# Side-chain choices in a minibinder for bacterial dihydrofolate reductase

Target, dihydrofolate reductase: MAAAIVIVAAVAENGVIGRNAALPWRLPSDLKHFKATTLGRPLVMGRKTYASIGRPLPGRLSIVVTRDRGFAAPGVLAAASLTAALRAAEGEALRRGTGEIMVVGGGELYAEALPLADRLVLTEVAARPEGDVHFPPFDRSRWRETARVGPVQGEADEAAMSFVTYCRAG

Starting minibinder, 74 residues: QELTPEERRRKRRALRRELQDLAEEFGGIYLEFFASRKGIPVDPPNARGSLTEEQLAAFDRDMREYIEELVQDR

Predicted structure:
Amino acid sequence: MAAAIVIVAAVAENGVIGRNAALPWRLPSDLKHFKATTLGRPLVMGRKTYASIGRPLPGRLSIVVTRDRGFAAPGVLAAASLTAALRAAEGEALRRGTGEIMVVGGGELYAEALPLADRLVLTEVAARPEGDVHFPPFDRSRWRETARVGPVQGEADEAAMSFVTYCRAG
Amino acid sequence: QELTPEERRRKRRALRRELQDLAEEFGGIYLEFFASRKGIPVDPPNARGSLTEEQLAAFDRDMREYIEELVQDR
């Protein structure tokens, strides 16, 4: 049985996911949700996303998609393509018994993974910030909402957000 | 139903630990956010190397204040 490919992203109302190589918000509730969602599962990400996180996340194998042959980081698996990363991630998912591969950004990798994804785990952020990186447009008629928690906003969250799961329809 | 003083203290202590753990785990994300808001250019993966010791101390203070504000809200 092949592992499920899951996209995990926080997306503003205007589609923004990033600004000037950083998140356009400070949302501790989203980071807590991201940790809970991804723990125990392999992570597939682009090099800029890895650089933002700054370390391999505990309890989650970090697989970084990059064409830079000189890229190396302790505890991180480099892959030359999304396909190679997904193959490596499938092996880890089977070893862990979780059956899920988490694609965690950035914008280019989301766009490449979206046609392959089985689920979208989106944090829908109730904000319209300025930004220069967007989540790829997708045909919402091909996705069915299967879970929604929120809206929530803790005191330190700069915006309200809802945690929403979409599964591919049909 | 209103919490006892002891229950409130216990919740605050647990929340502080959780927020400190998140800040430690996602420190790079918080650092980039701080630098962006201050107009400090950073270039991943060299984000920490882009800040002076004084700027890093300011970041540490910002994170401590942020966490304590969240805890006091409880």

The target site has a hydrophobic center (L23, P28, L31, F34, I53, L57), bordered by basic residues (R26, K32, K35, R47, R55, R60) and a loop carrying E155, A156 and E158. The binder lays its first helix across the center, its connecting loop near target A51, and its second helix against target R26, P28 and A156.

All structures and binding outcomes here are computed, and none is measured. Each design is made from, and compared with, the best one so far, called the baseline.

## Design 1: What does F33I do?

Prediction: F33I is expected to enhance affinity greatly and becomes the baseline. On the first helix, phenylalanine rests against target W25 and R26, whereas isoleucine meets L23 and R26. The smaller, branched side chain may fit this hydrophobic edge better, even though binder R37 now lies near the like-charged target R26.

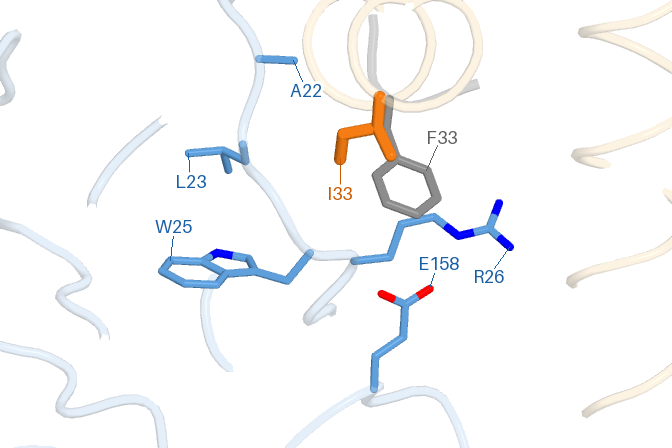
F33I, with the old side chain in gray, the new one in orange, and target residues including L23, W25 and R26 in blue. Only one of the repeated predictions is pictured each time, with dashes for its possible hydrogen bonds; the text goes by what most predictions agree on, which may be fewer bonds.

## Design 2: How does Y30W + R37K fare?

Prediction: Y30W + R37K underperforms badly in silico and is set aside. In the baseline's first helix, Y30 lies against target R26 and L31, while R37 forms a salt bridge with target E158. The variant cannot be placed reliably on the target. A bulkier ring or a shorter cation could be responsible, but the pair does not separate them.

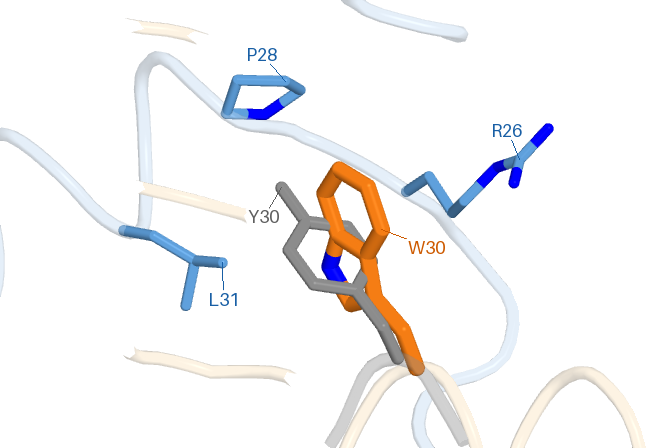
Y30W superimposed on the baseline pose, with target R26, P28 and L31.

## Design 3: What follows from E32I?

Prediction: E32I is predicted to bind far more weakly, so glutamate stays. This first-helix residue touches target A22 and S52 and hydrogen-bonds to S52. Isoleucine's side chain cannot make that bond, a plausible reason for the loss, though the variant has no dependable pose to inspect.

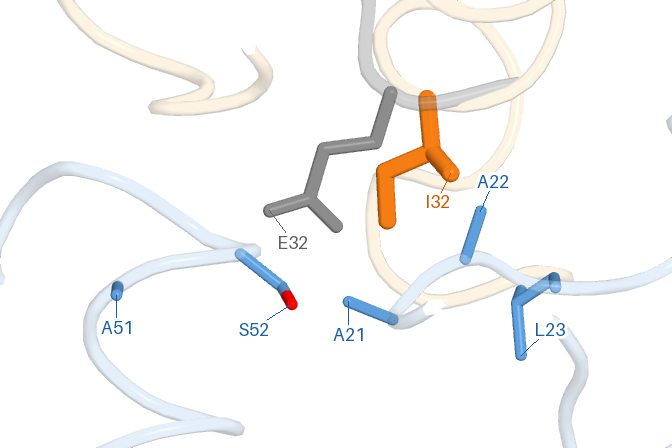
E32I overlaid on the baseline pose, near target A22 and S52.

## Design 4: What is the effect of F26V + I29T?

Prediction: F26V + I29T is expected to reduce affinity sharply, and neither is kept. Binder F26 sits among target L31, F34, K35 and L57, and binder I29 meets target L23 and I53. No convincing binding mode emerges for the variant. Shrinking one side chain and making the other polar probably weakens the hydrophobic core, in unknown shares.

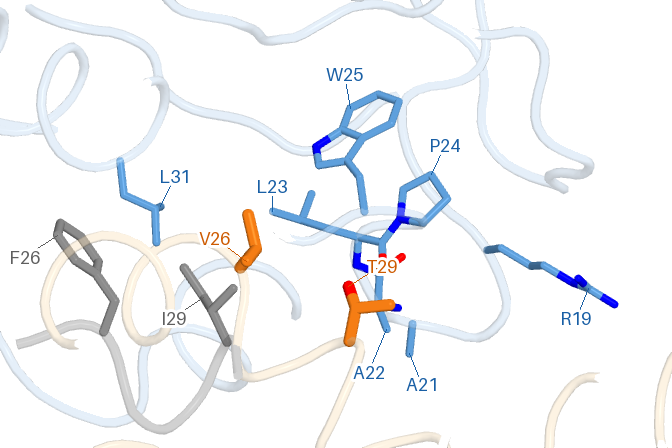
F26V + I29T placed on the baseline pose, with target residues including L23, W25 and L31.

## Design 5: How does L70A fare?

Prediction: L70A outperforms the baseline by a wide margin in silico and is carried forward with F33I. On the second helix, leucine touches target A156, while alanine touches both E155 and A156. Binder L15 also gains target E155 and binder Y66 gains A156, although binder I29 loses target I53. A small side chain may let both helices settle against the target loop.

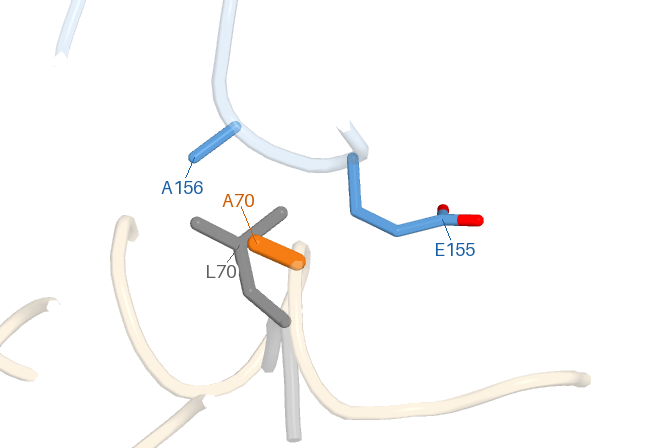
L70A beside target E155 and A156.

## Design 6: What does E18L + E25K do?

Prediction: E18L + E25K is predicted to bind much more weakly and is dropped. In the baseline's first helix, E18 pairs with target K32, and E25 with target K35 and R60. The variant's placement is uncertain. Neither replacement can keep those salt bridges, and lysine would bring a positive charge to an already basic patch.

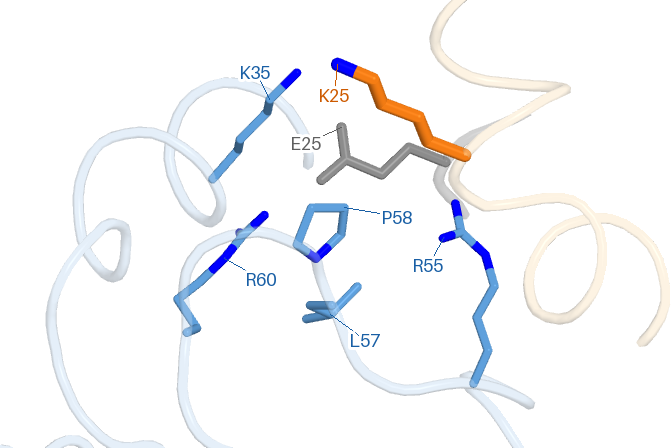
E25K superimposed on the baseline pose, among target K35, R55 and R60.

## Design 7: How does E25L + R37V compare?

Prediction: E25L + R37V strongly underperforms in silico, leaving the baseline in place. These hydrophobic side chains cannot form the salt bridges from binder E25 to target K35 and R60, or from binder R37 to target E158. No trustworthy pose results, and this design alone cannot show which loss matters.

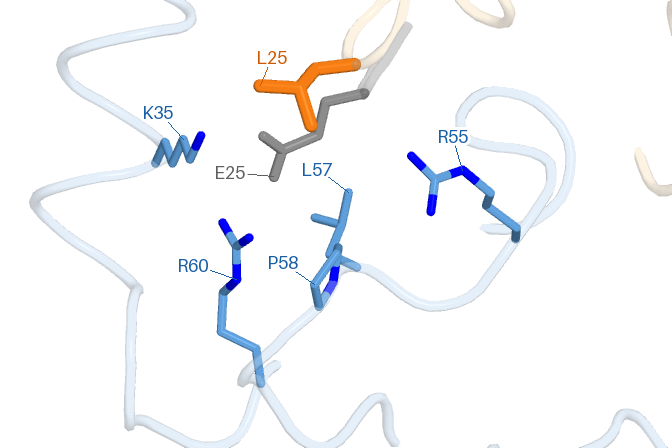
E25L overlaid on the baseline pose, with target K35, L57 and R60.

## Design 8: What follows from E25D?

Prediction: E25D leaves predicted affinity about the same and is not adopted. Aspartate no longer rests against target K35 but keeps that salt bridge, and it trades target R60 for R55. Binder I29 regains target I53. The basic patch seems to offer the shorter acid an alternative partner.

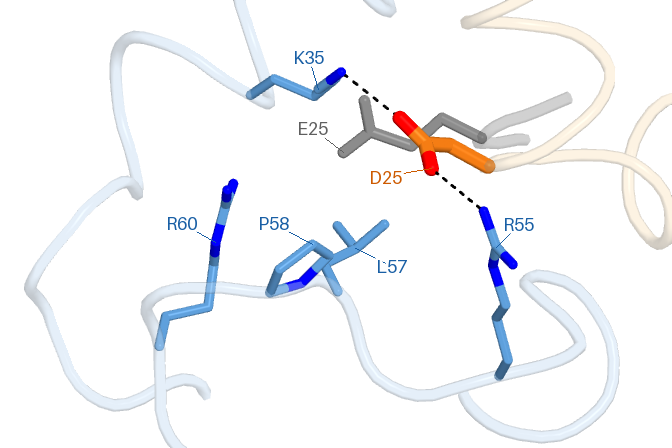
E25D among target K35, R55 and R60.

## Design 9: What is the effect of E24Y?

Prediction: E24Y performs much like the baseline in silico, so glutamate remains. This first-helix residue only grazes target R55, and tyrosine finds no lasting contact. The side chain appears to lie outside the working interface.

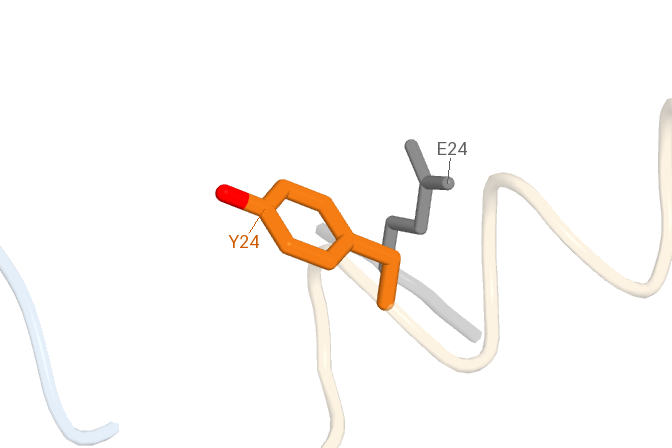
E24Y, with no target residue near enough to be drawn.

## Design 10: How does A70Y compare?

Prediction: A70Y is expected to reduce affinity greatly, and alanine is retained. Tyrosine touches the same target residues, E155 and A156, and binder I29 recovers target I53, so the contacts do not explain the loss. Since alanine also does better than leucine, bulk here is probably unfavorable.

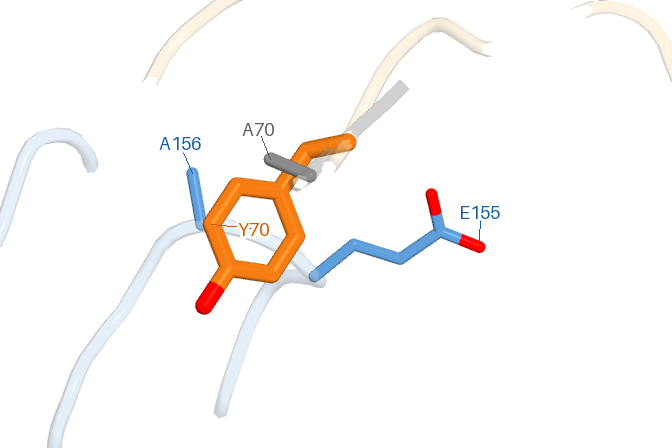
A70Y beside target E155 and A156.

## Design 11: What does E18L do alone?

Prediction: E18L is predicted to bind about as tightly as the baseline, which stands. Leucine still lies against target K32 without the salt bridge, and binder I29 regains target I53. That bridge appears dispensable, pointing to E25K as the main liability in design 6.

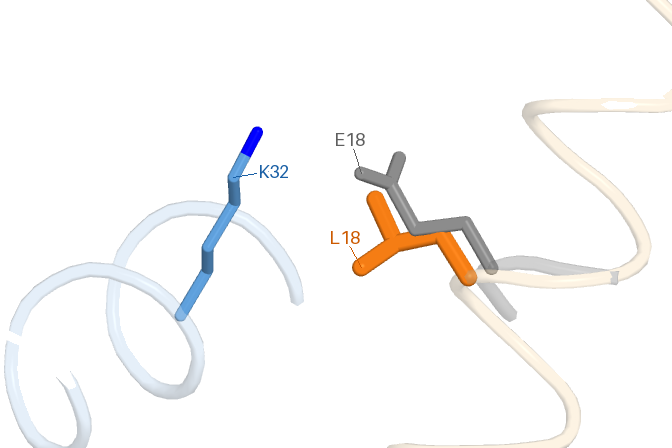
E18L next to target K32.

## Design 12: How does R37G fare?

Prediction: With R37G, the design is predicted to bind far more weakly, so arginine stays. Glycine loses the salt bridge to target E158 and makes no stable target contact. Removing the like charge near target R26 and restoring binder I29's contact with target I53 do not compensate. The lost bridge may be the cause, and glycine may also loosen the helix. Replacing R37 could likewise have contributed in designs 2 and 7.

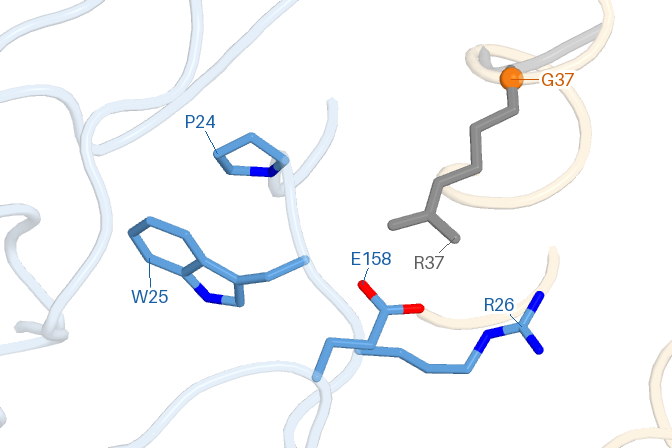
R37G with target P24, W25, R26 and E158.

## Design 13: What follows from Y30Q?

Prediction: In silico, Y30Q underperforms by a large margin and is discarded. Tyrosine rests on target R26 and L31, whereas glutamine holds no consistent contact. The binder shifts, and its E32 loses touch with target A22. Together with design 2, this suggests a preference for tyrosine's particular size and shape, although tryptophan is not tested alone.

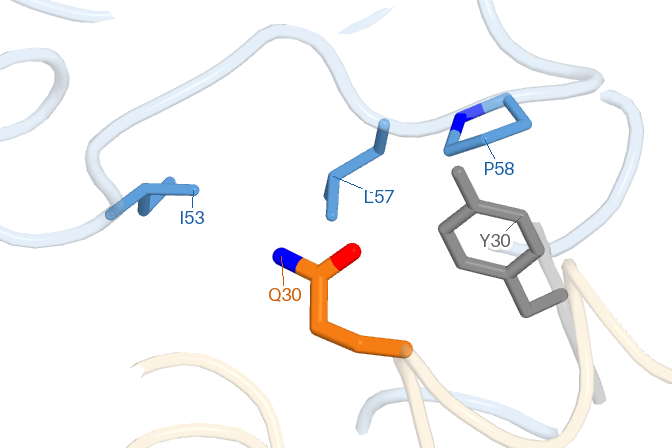
Y30Q with the earlier binder superimposed on the new pose, near target I53, L57 and P58.

## Design 14: What is the effect of E18D + E32D?

Prediction: Little change in affinity is expected from E18D + E32D, and the baseline holds. Binder D18 keeps the salt bridge to target K32 but loses the packing. Binder D32 preserves the contacts with target A22 and S52, including the hydrogen bond, and binder I29 regains target I53. Given design 3, the polar group at position 32 seems more important than length.

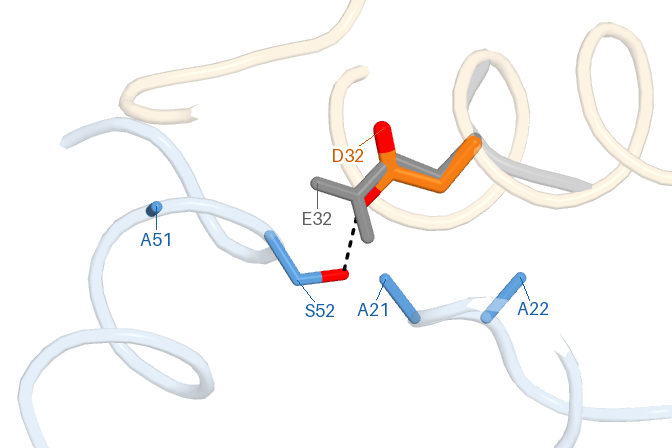
E32D near target A22 and S52.

## Design 15: What does E25Y do?

Prediction: E25Y roughly matches the baseline in silico and is not taken up. The salt bridges disappear, but tyrosine lies against target K35, L57 and P58 and hydrogen-bonds to R60, while its backbone bonds to target R55. These interactions may offset the lost charge pairing.

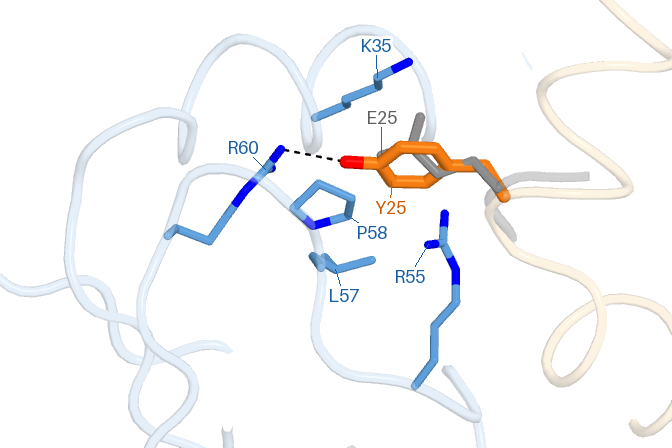
E25Y among target K35, R55, L57, P58 and R60.

## Design 16: How does P44I compare?

Prediction: P44I has little effect on computed affinity, so proline remains. In the binder's connecting loop, proline only brushes target A51, while isoleucine leans on target K48. This peripheral contact apparently brings no net benefit.

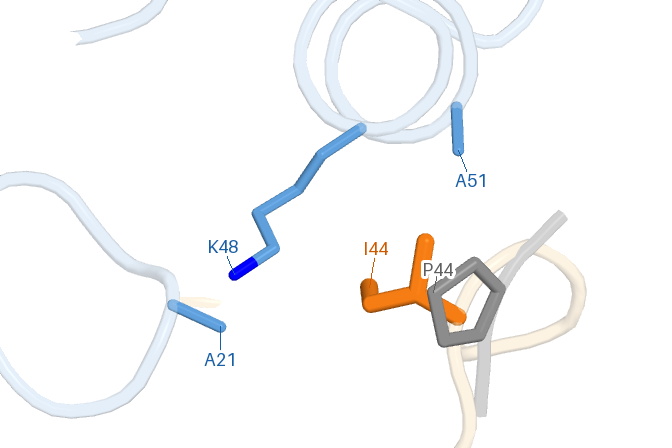
P44I near target A21, K48 and A51.

## Design 17: What follows from E25V + P44I?

Prediction: E25V + P44I is predicted to bind about equally well, and neither is carried forward. Binder I44 again meets target K48. Valine gives up both salt bridges and only skims target I53, R55 and L57. Position 25 thus seems not to need an acid, making R37V the likelier source of the loss in design 7.

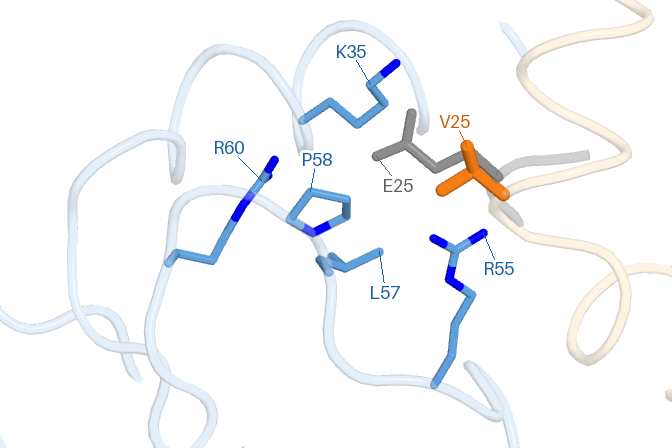
E25V with target K35, R55, L57 and R60.

## Design 18: How does P45D + R74I fare?

Prediction: P45D + R74I is predicted to bind more tightly and becomes the baseline. In the connecting loop, proline scarcely reaches target A51, whereas aspartate forms a salt bridge with target R47. At the binder's C-terminus, arginine has no persistent contact, whereas isoleucine rests against target E155. Either new interaction, or both, could account for the gain.

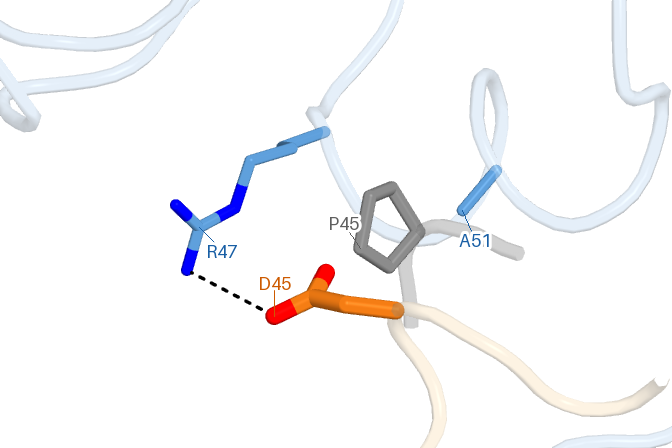
P45D beside target R47 and A51.

## What this target wants from a binder

The best design overall is design 18, carrying F33I + P45D + L70A + R74I. It is predicted to bind far more tightly than the start, with a confidently modelled interface.

Final sequence: QELTPEERRRKRRALRRELQDLAEEFGGIYLEIFASRKGIPVDPDNARGSLTEEQLAAFDRDMREYIEEAVQDI

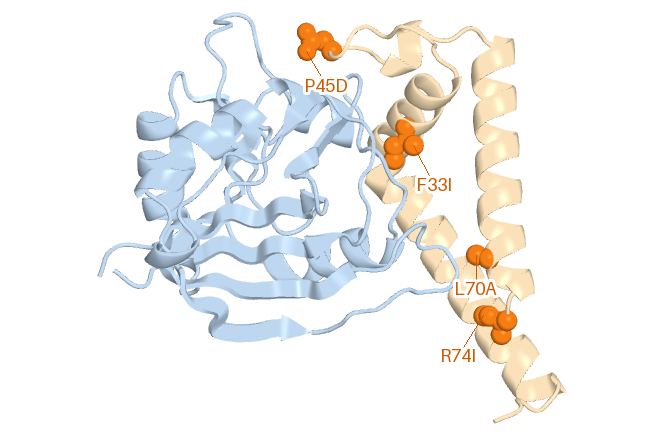
The whole final complex, with the target in pale blue, the binder in pale orange, and side chains that differ from the start as orange spheres.

The predictions favor a first helix that covers the target's hydrophobic center with L19, L22, F26, I29, Y30 and I33. Single replacements support tyrosine over glutamine at 30 and isoleucine over phenylalanine at 33. F26 and I29 are tested only together, and the case for L19 and L22 rests on contacts alone.

Around that core, they favor an acid at binder position 32 to hydrogen-bond with target S52, arginine at 37 facing target E158, and a small alanine at 70 against the target's E155–A156 loop. Aspartate at 45 and isoleucine at 74 help as a pair. Binder positions 18, 24, 25 and 44 are more tolerant.

The predictions argue against bulk at binder position 70, isoleucine at 32, glycine at 37, shrinking 26 and 29 together and, by inference, a positive charge at 25 facing the target's basic patch.